The target is dynein light chain from vascular plants (Tracheophyta).

Target sequence: MLEGKALIQDTDMPKRMQLQAMSCASQALDLFDVADCKNIAAHIKKEFDRRYGPGWQCVVGSNFGCFFTHREGTFIYFCLETLYFLIFKAAAAATPA

Starting antibody Fv, with heavy chain (HC) and light chain (LC) each numbered sequentially: VH: QVQLVQSGAEVKKPGASVKVSCKASGYPLTNVVYNWMRQAPGQGLEWMGWIYPRNGKTTYADKFQGRVTFTLDTSISTAYMELSRLRSDDTAVYYCARAHLFIGSFYFRKWGQGTLVTVSS VL: DVVMTQSPLSLPVTLGQPASISCRSSQSLYDEDFGNLLHWYLQKPGQSPQLLIYLASMRDWGVPDRFSGSGSGTDFTLKISRVEAEDVGVYYCMQSKSGRPTFGQGTKLEIK

All structures and outcomes here are computed predictions about the binding interface, not measurements.

The first candidate makes the substitution HC T30R in CDR-H1, where Thr30 hydrogen-bonds to target Glu81 through both backbone and side chain. Predicted affinity stays about the same, so the starting design remains the baseline. Arginine keeps only the backbone bond and forms no salt bridge, a reminder that nearby opposite charges need not pair.

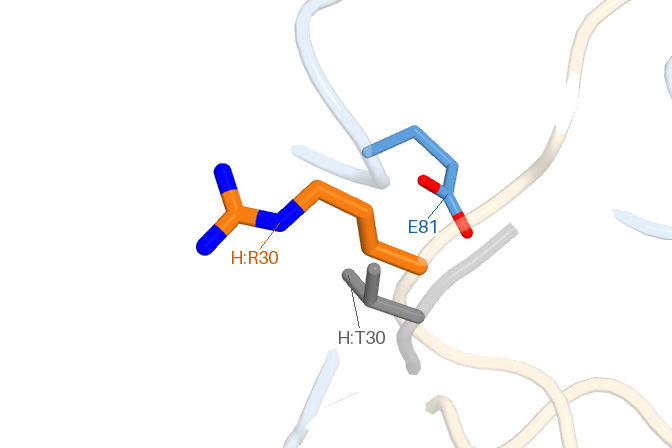
HC T30R beside target Glu81, with the old side chain gray, the new one orange and target residues blue. The close-ups each come from a single predicted structure, whose polar contacts are dashed; only those that persist from model to model count as bonds in the text.

LC M58F replaces a CDR-L2 methionine lying against target Arg16 and Gln20. In the prediction it seems binding-neutral, and it is not kept. Phenylalanine touches the same residues, so one hydrophobic side chain apparently stands in for the other.

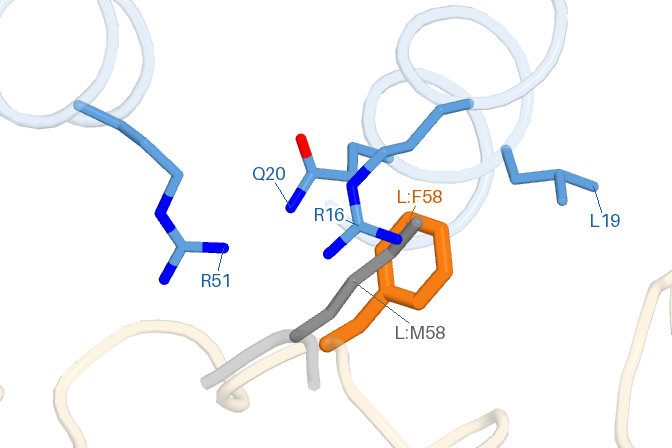
LC M58F among target Arg16, Leu19, Gln20 and Arg51.

LC W61K changes a CDR-L2 tryptophan that contacts Gln20, Cys24, Gln27, Glu47, Phe48 and Arg51 on the target's helices. The model suggests that this leaves affinity far lower than before, and the baseline stands. The variant cannot be placed reliably, so its contacts are unknown. A slender, charged lysine probably cannot fill the space that the broad indole ring occupies.

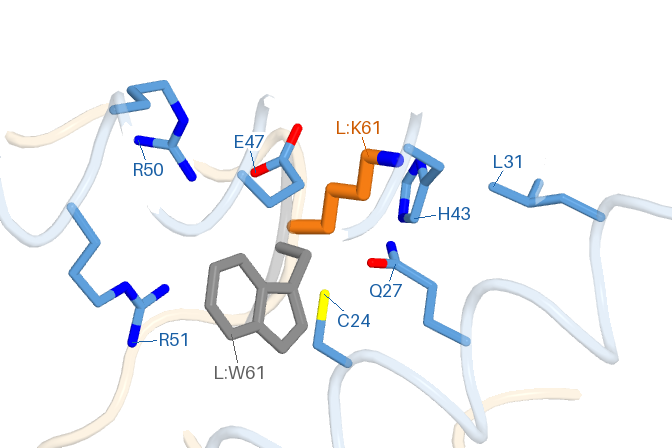
LC W61K overlaid on the earlier design's pose, near target Cys24, Gln27, Glu47 and Arg51.

HC G104L adds a side chain in CDR-H3, where glycine only grazes target Leu2 and Gly4. It yields a binder expected to grip about as firmly as the baseline, and is set aside. Leucine rests against target Gly4 and HC Phe102 gains a backbone bond with target Ala6, but LC Met58 loses target Gln20. These changes may offset one another.

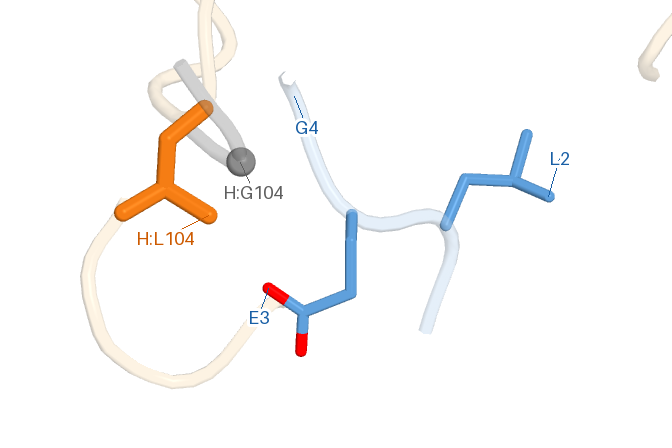
HC G104L with target Leu2, Glu3 and Gly4.

HC F102Y adds a hydroxyl to the CDR-H3 ring that sits against target Met22. This variant is predicted to bind much like the baseline, which stays. Tyrosine contacts target Leu80 instead, apparently trading one hydrophobic partner for another.

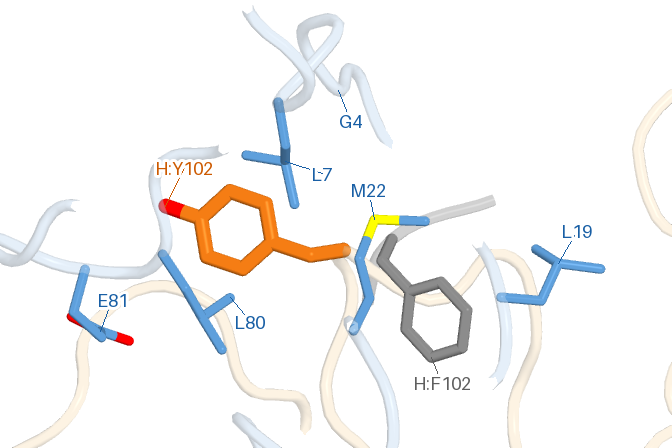
HC F102Y near target Leu19, Met22, Leu80 and Glu81.

The next candidate combines HC W50M, LC D33W and LC L55M. HC Trp50 has no stable target contact, LC Asp33 forms a salt bridge with target Lys15, and LC Leu55 brushes target Leu19. The computed outlook is neutral, and none is kept. HC Met50 remains unengaged, LC Trp33 lies against target Lys5, Ile8 and Lys15, and LC Met55 settles onto target Leu19. The added packing may only compensate for losing the salt bridge and the contact of HC Leu101 with target Leu2.

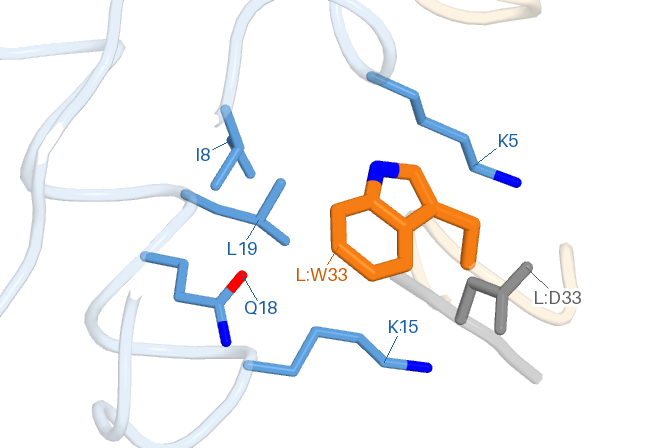
LC D33W near target Lys5, Ile8 and Lys15.

HC T30M, HC R109S and LC W61K come together. HC Thr30 bonds to target Glu81, HC Arg109 in CDR-H3 bonds to target Ser23 and Ser26, and LC Trp61 covers its helical patch. Predicted affinity drops sharply, so the baseline holds. No dependable binding geometry emerges. Since W61K alone produces a large loss, this candidate says little about the other two substitutions.

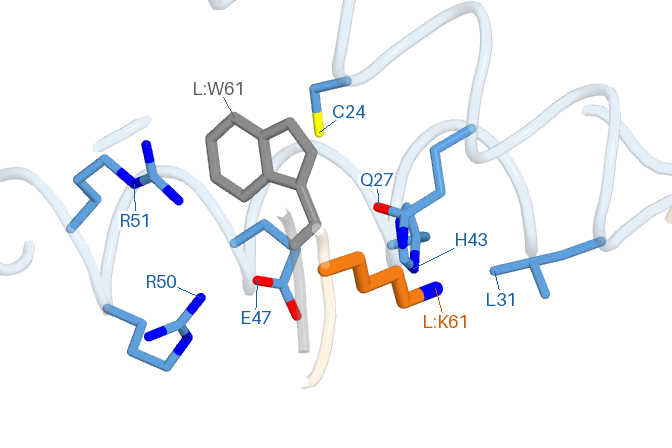
LC W61K superimposed on the earlier design's pose, with target Cys24, Gln27, Glu47 and Arg51.

HC F102I exchanges the ring on target Met22 for a branched aliphatic side chain. In the prediction it seems to help binding, and this candidate becomes the baseline. Isoleucine keeps target Met22 and adds Ser26, while HC Val33 reaches target Leu2 and HC Leu101 reaches target Gly4. The compact side chain probably fits this helix better than either phenylalanine or tyrosine, letting nearby residues settle closer.

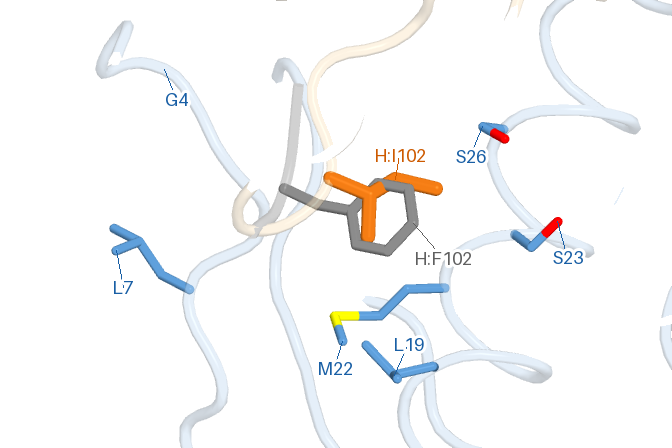
HC F102I near target Leu19, Met22, Ser23 and Ser26.

LC D60Y replaces a CDR-L2 aspartate whose backbone bonds to target Arg51. The model suggests lower affinity than before, so aspartate stays. Tyrosine leans on target Gln27, and HC His100 loses its hydrogen bonds to target Ser26 and Asp30. The ring may disturb the fit along this helix, and removing a negative charge near target Arg51 may also matter.

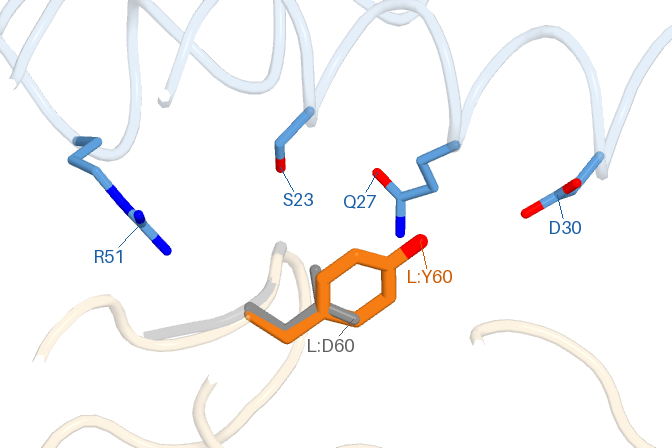
LC D60Y with target Ser23, Gln27, Asp30 and Arg51.

Another candidate carries HC L29Q, LC Y54A and LC S57V. HC Leu29 touches target Glu81, the framework residue LC Tyr54 both packs against and bonds to target Ser23, and LC Ser57 hydrogen-bonds to target Arg16. The resulting binder is expected to grip far less firmly and is discarded. HC Gln29 finds the backbone of target Leu29, but neither LC Ala54 nor LC Val57 holds a lasting contact. Removing both hydroxyls plausibly loosens the LC from the helix, though no single substitution can be blamed.

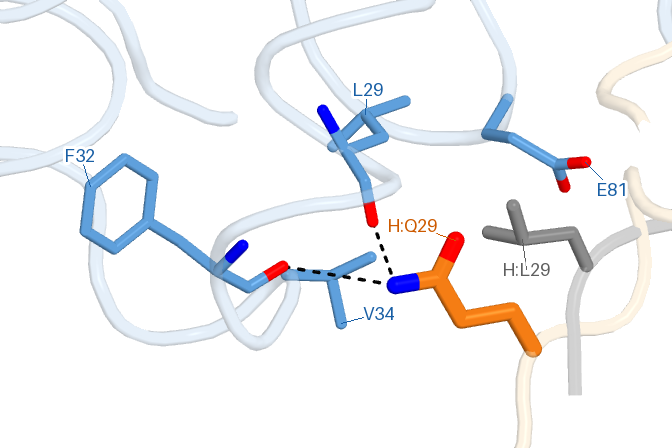
HC L29Q near target Leu29, Phe32, Val34 and Glu81.

HC V33L, LC M58F and LC D60F are tried together. In the baseline, HC Val33 touches target Leu2, LC Met58 touches target Arg16 and Leu19, and LC Asp60 bonds to target Arg51. This variant is predicted to be a much weaker binder and is dropped. HC Leu33 scarcely reaches target Leu2, LC Phe58 shifts to target Gln20 and Arg51, and LC Phe60 meets target Gln27. HC His100 and Lys110 lose their packing against target Asp30. The resemblance to D60Y casts suspicion on the ring at LC 60, although the other substitutions may contribute.

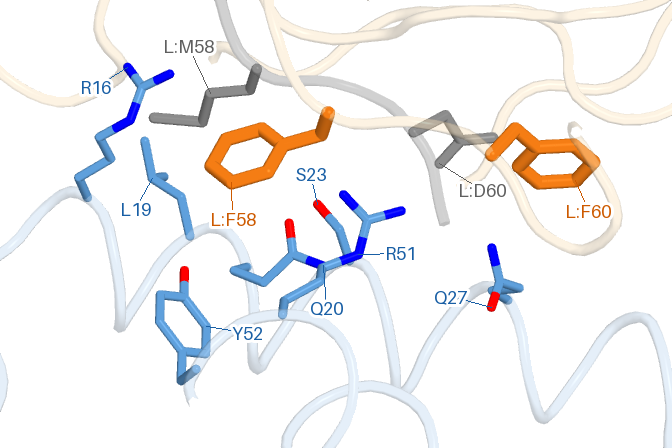
LC M58F and D60F among target Arg16, Leu19, Gln20, Gln27 and Arg51.

HC V33I, LC S57F and LC S96I alter, respectively, the valine on target Leu2, the serine bonded to target Arg16, and a CDR-L3 serine just within reach of target Met1. The computed outlook is negative, leaving the baseline unchanged. Each new side chain packs against its predecessor's partner, but the hydrogen bonds to target Arg16 disappear. As with S57V, this suggests that LC 57 needs a polar group, without isolating the effect.

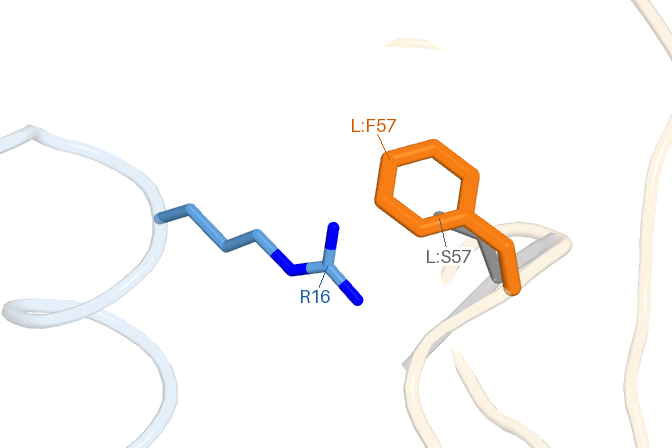
LC S57F beside target Arg16.

Next come HC L29H, I102Q and R109T. HC Leu29 contacts target Glu81, and HC Ile102 contacts target Met22 and Ser26. HC Arg109 engages target Ser23, Ser26 and Gln27, and in this baseline also forms a salt bridge with target Asp30. Predicted affinity falls steeply, and the set is rejected. HC His29 turns to target Leu29, HC Gln102 moves to target Gly4 and Leu80, and HC Thr109 only skims target Asp30. CDR-H3 probably loses much of its hold on the helix, as threonine has neither arginine's reach nor its charge and glutamine is more polar than isoleucine. The individual costs cannot be separated.

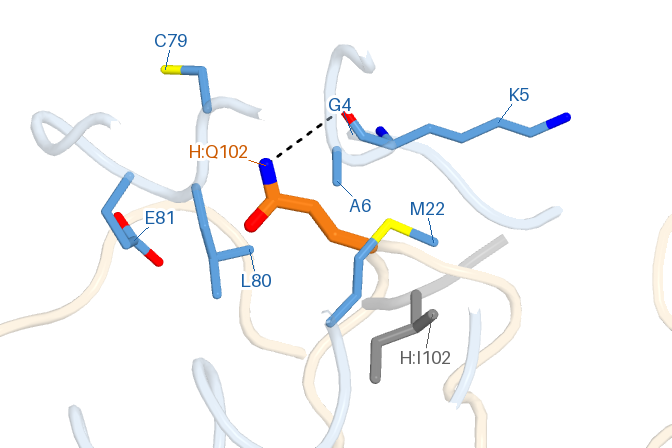
HC I102Q near target Gly4, Met22 and Leu80.

LC M58L swaps the methionine on target Arg16 and Leu19 for leucine. As modelled, it seems to make little difference to binding, so methionine stays. Leucine keeps both partners and adds target Gln20. Together with the lone M58F substitution, this suggests a site tolerant of different hydrophobic shapes.

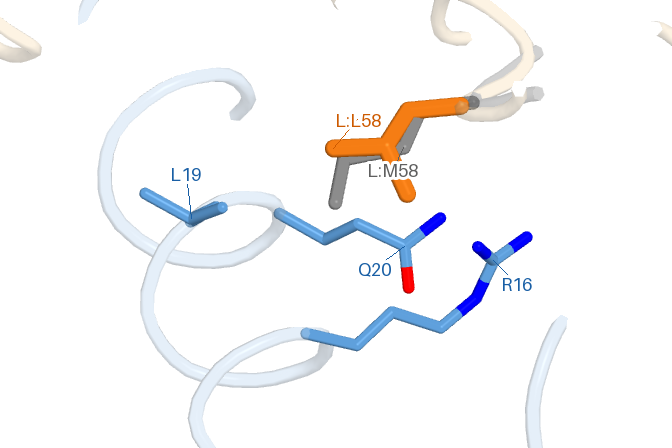
LC M58L with target Arg16, Leu19 and Gln20.

HC T30L, HC G104N and LC S57D form the next candidate. HC Thr30 bonds to target Glu81, HC Gly104 has no persistent contact, and LC Ser57 bonds to target Arg16. The model suggests higher affinity than before, and all three enter the baseline. HC Leu30 keeps the backbone bond to target Glu81, HC Asn104 lies against target Met1 and Lys5, and LC Asp57 forms a salt bridge with target Arg16 while retaining its backbone bond. HC Leu101 also gains a backbone bond with target Ala6. Charge pairing and closer contact with the target's N-terminal loop are both plausible reasons, but neither is tested alone.

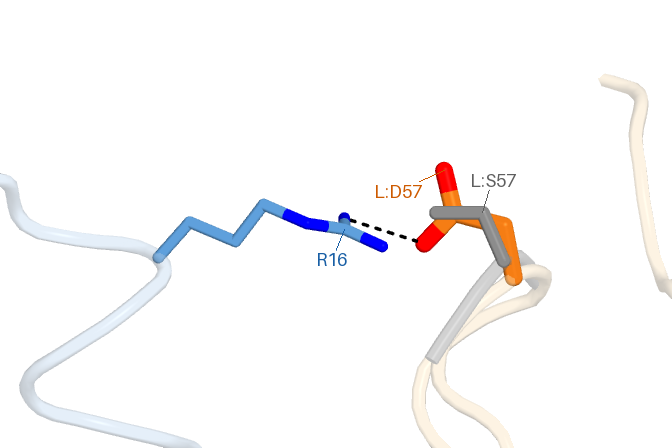
LC S57D beside target Arg16.

LC M58L, D60Y and G99F are then combined. LC Met58 rests on target Arg16 and Leu19, LC Asp60 now only brushes target Ser23 and Arg51, and LC Gly99 has no regular partner. This yields a binder expected to grip less firmly, and it is not adopted. LC Leu58 touches target Arg16 and Gln20, LC Phe99 stays unengaged, and LC Tyr60 meets target Gln27 with a backbone bond to Arg51. HC His100 picks up target Leu80 and Glu81. Again a ring at LC 60 accompanies altered HC His100 contacts, hinting at a shifted fit, though the contacts do not clearly explain the loss.

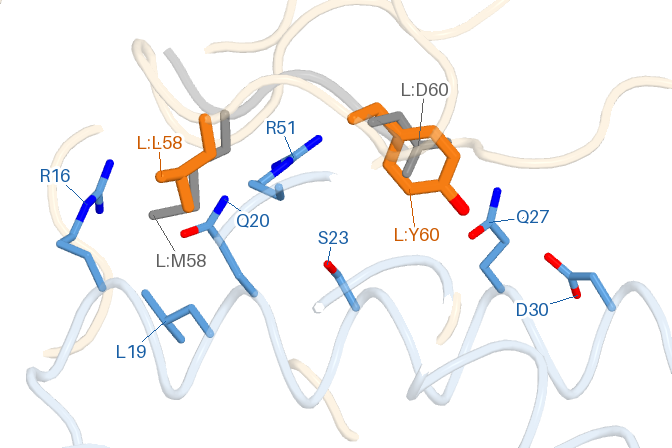
LC M58L and D60Y among target Arg16, Gln20, Gln27 and Arg51.

The best design overall carries HC T30L, F102I and G104N with LC S57D. It is predicted to bind far better than the starting design, with moderate confidence in the modelled interface.

Final sequence: VH: QVQLVQSGAEVKKPGASVKVSCKASGYPLLNVVYNWMRQAPGQGLEWMGWIYPRNGKTTYADKFQGRVTFTLDTSISTAYMELSRLRSDDTAVYYCARAHLIINSFYFRKWGQGTLVTVSS VL: DVVMTQSPLSLPVTLGQPASISCRSSQSLYDEDFGNLLHWYLQKPGQSPQLLIYLADMRDWGVPDRFSGSGSGTDFTLKISRVEAEDVGVYYCMQSKSGRPTFGQGTKLEIK

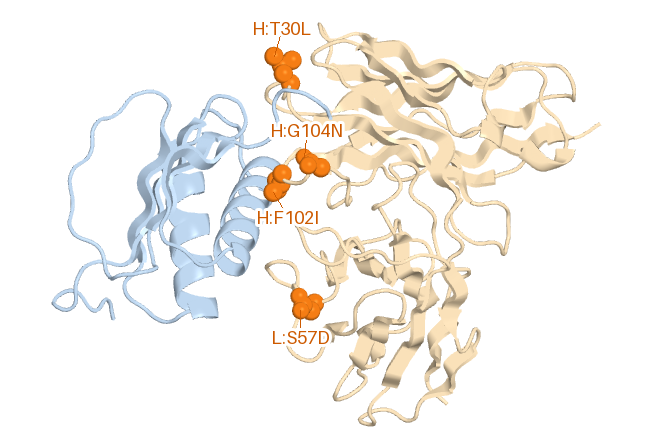
The whole final complex, with the target pale blue, the binder pale orange and side chains that differ from the start as orange spheres.

Against this target, the predictions favor a binder that holds the helices with CDR-L2 and CDR-H3. The clearest requirement is the broad aromatic side chain of LC Trp61, set among target Cys24, Gln27, Phe48 and Arg51. At HC 102, compact, hydrophobic isoleucine is preferred to the rings tried against target Met22 and Ser26.

Around these residues, the favored designs keep a polar network. HC Arg98, His100 and Arg109 engage target Asp30, the latter two also bond to target Ser26, and LC Tyr54 bonds to target Ser23. A small polar or acidic residue at LC 57 appears to suit target Arg16, while HC Leu101, Asn104 and Phe106 cover the target's N-terminal loop. These preferences rest on contacts and combined substitutions, so they are less certain. HC 30, which holds target Glu81 through its backbone, tolerates quite different side chains, and LC 58 accepts several hydrophobic ones.

The predictions argue against lysine at LC 61 and aromatic rings at LC 60. More tentatively, they disfavor hydrophobic residues at LC 57, glutamine at HC 102, and shortening LC Tyr54 or HC Arg109. Added bulk often makes new contacts without improving predicted binding, so the favored side chains are those that match the local shape and charge while leaving the polar network intact.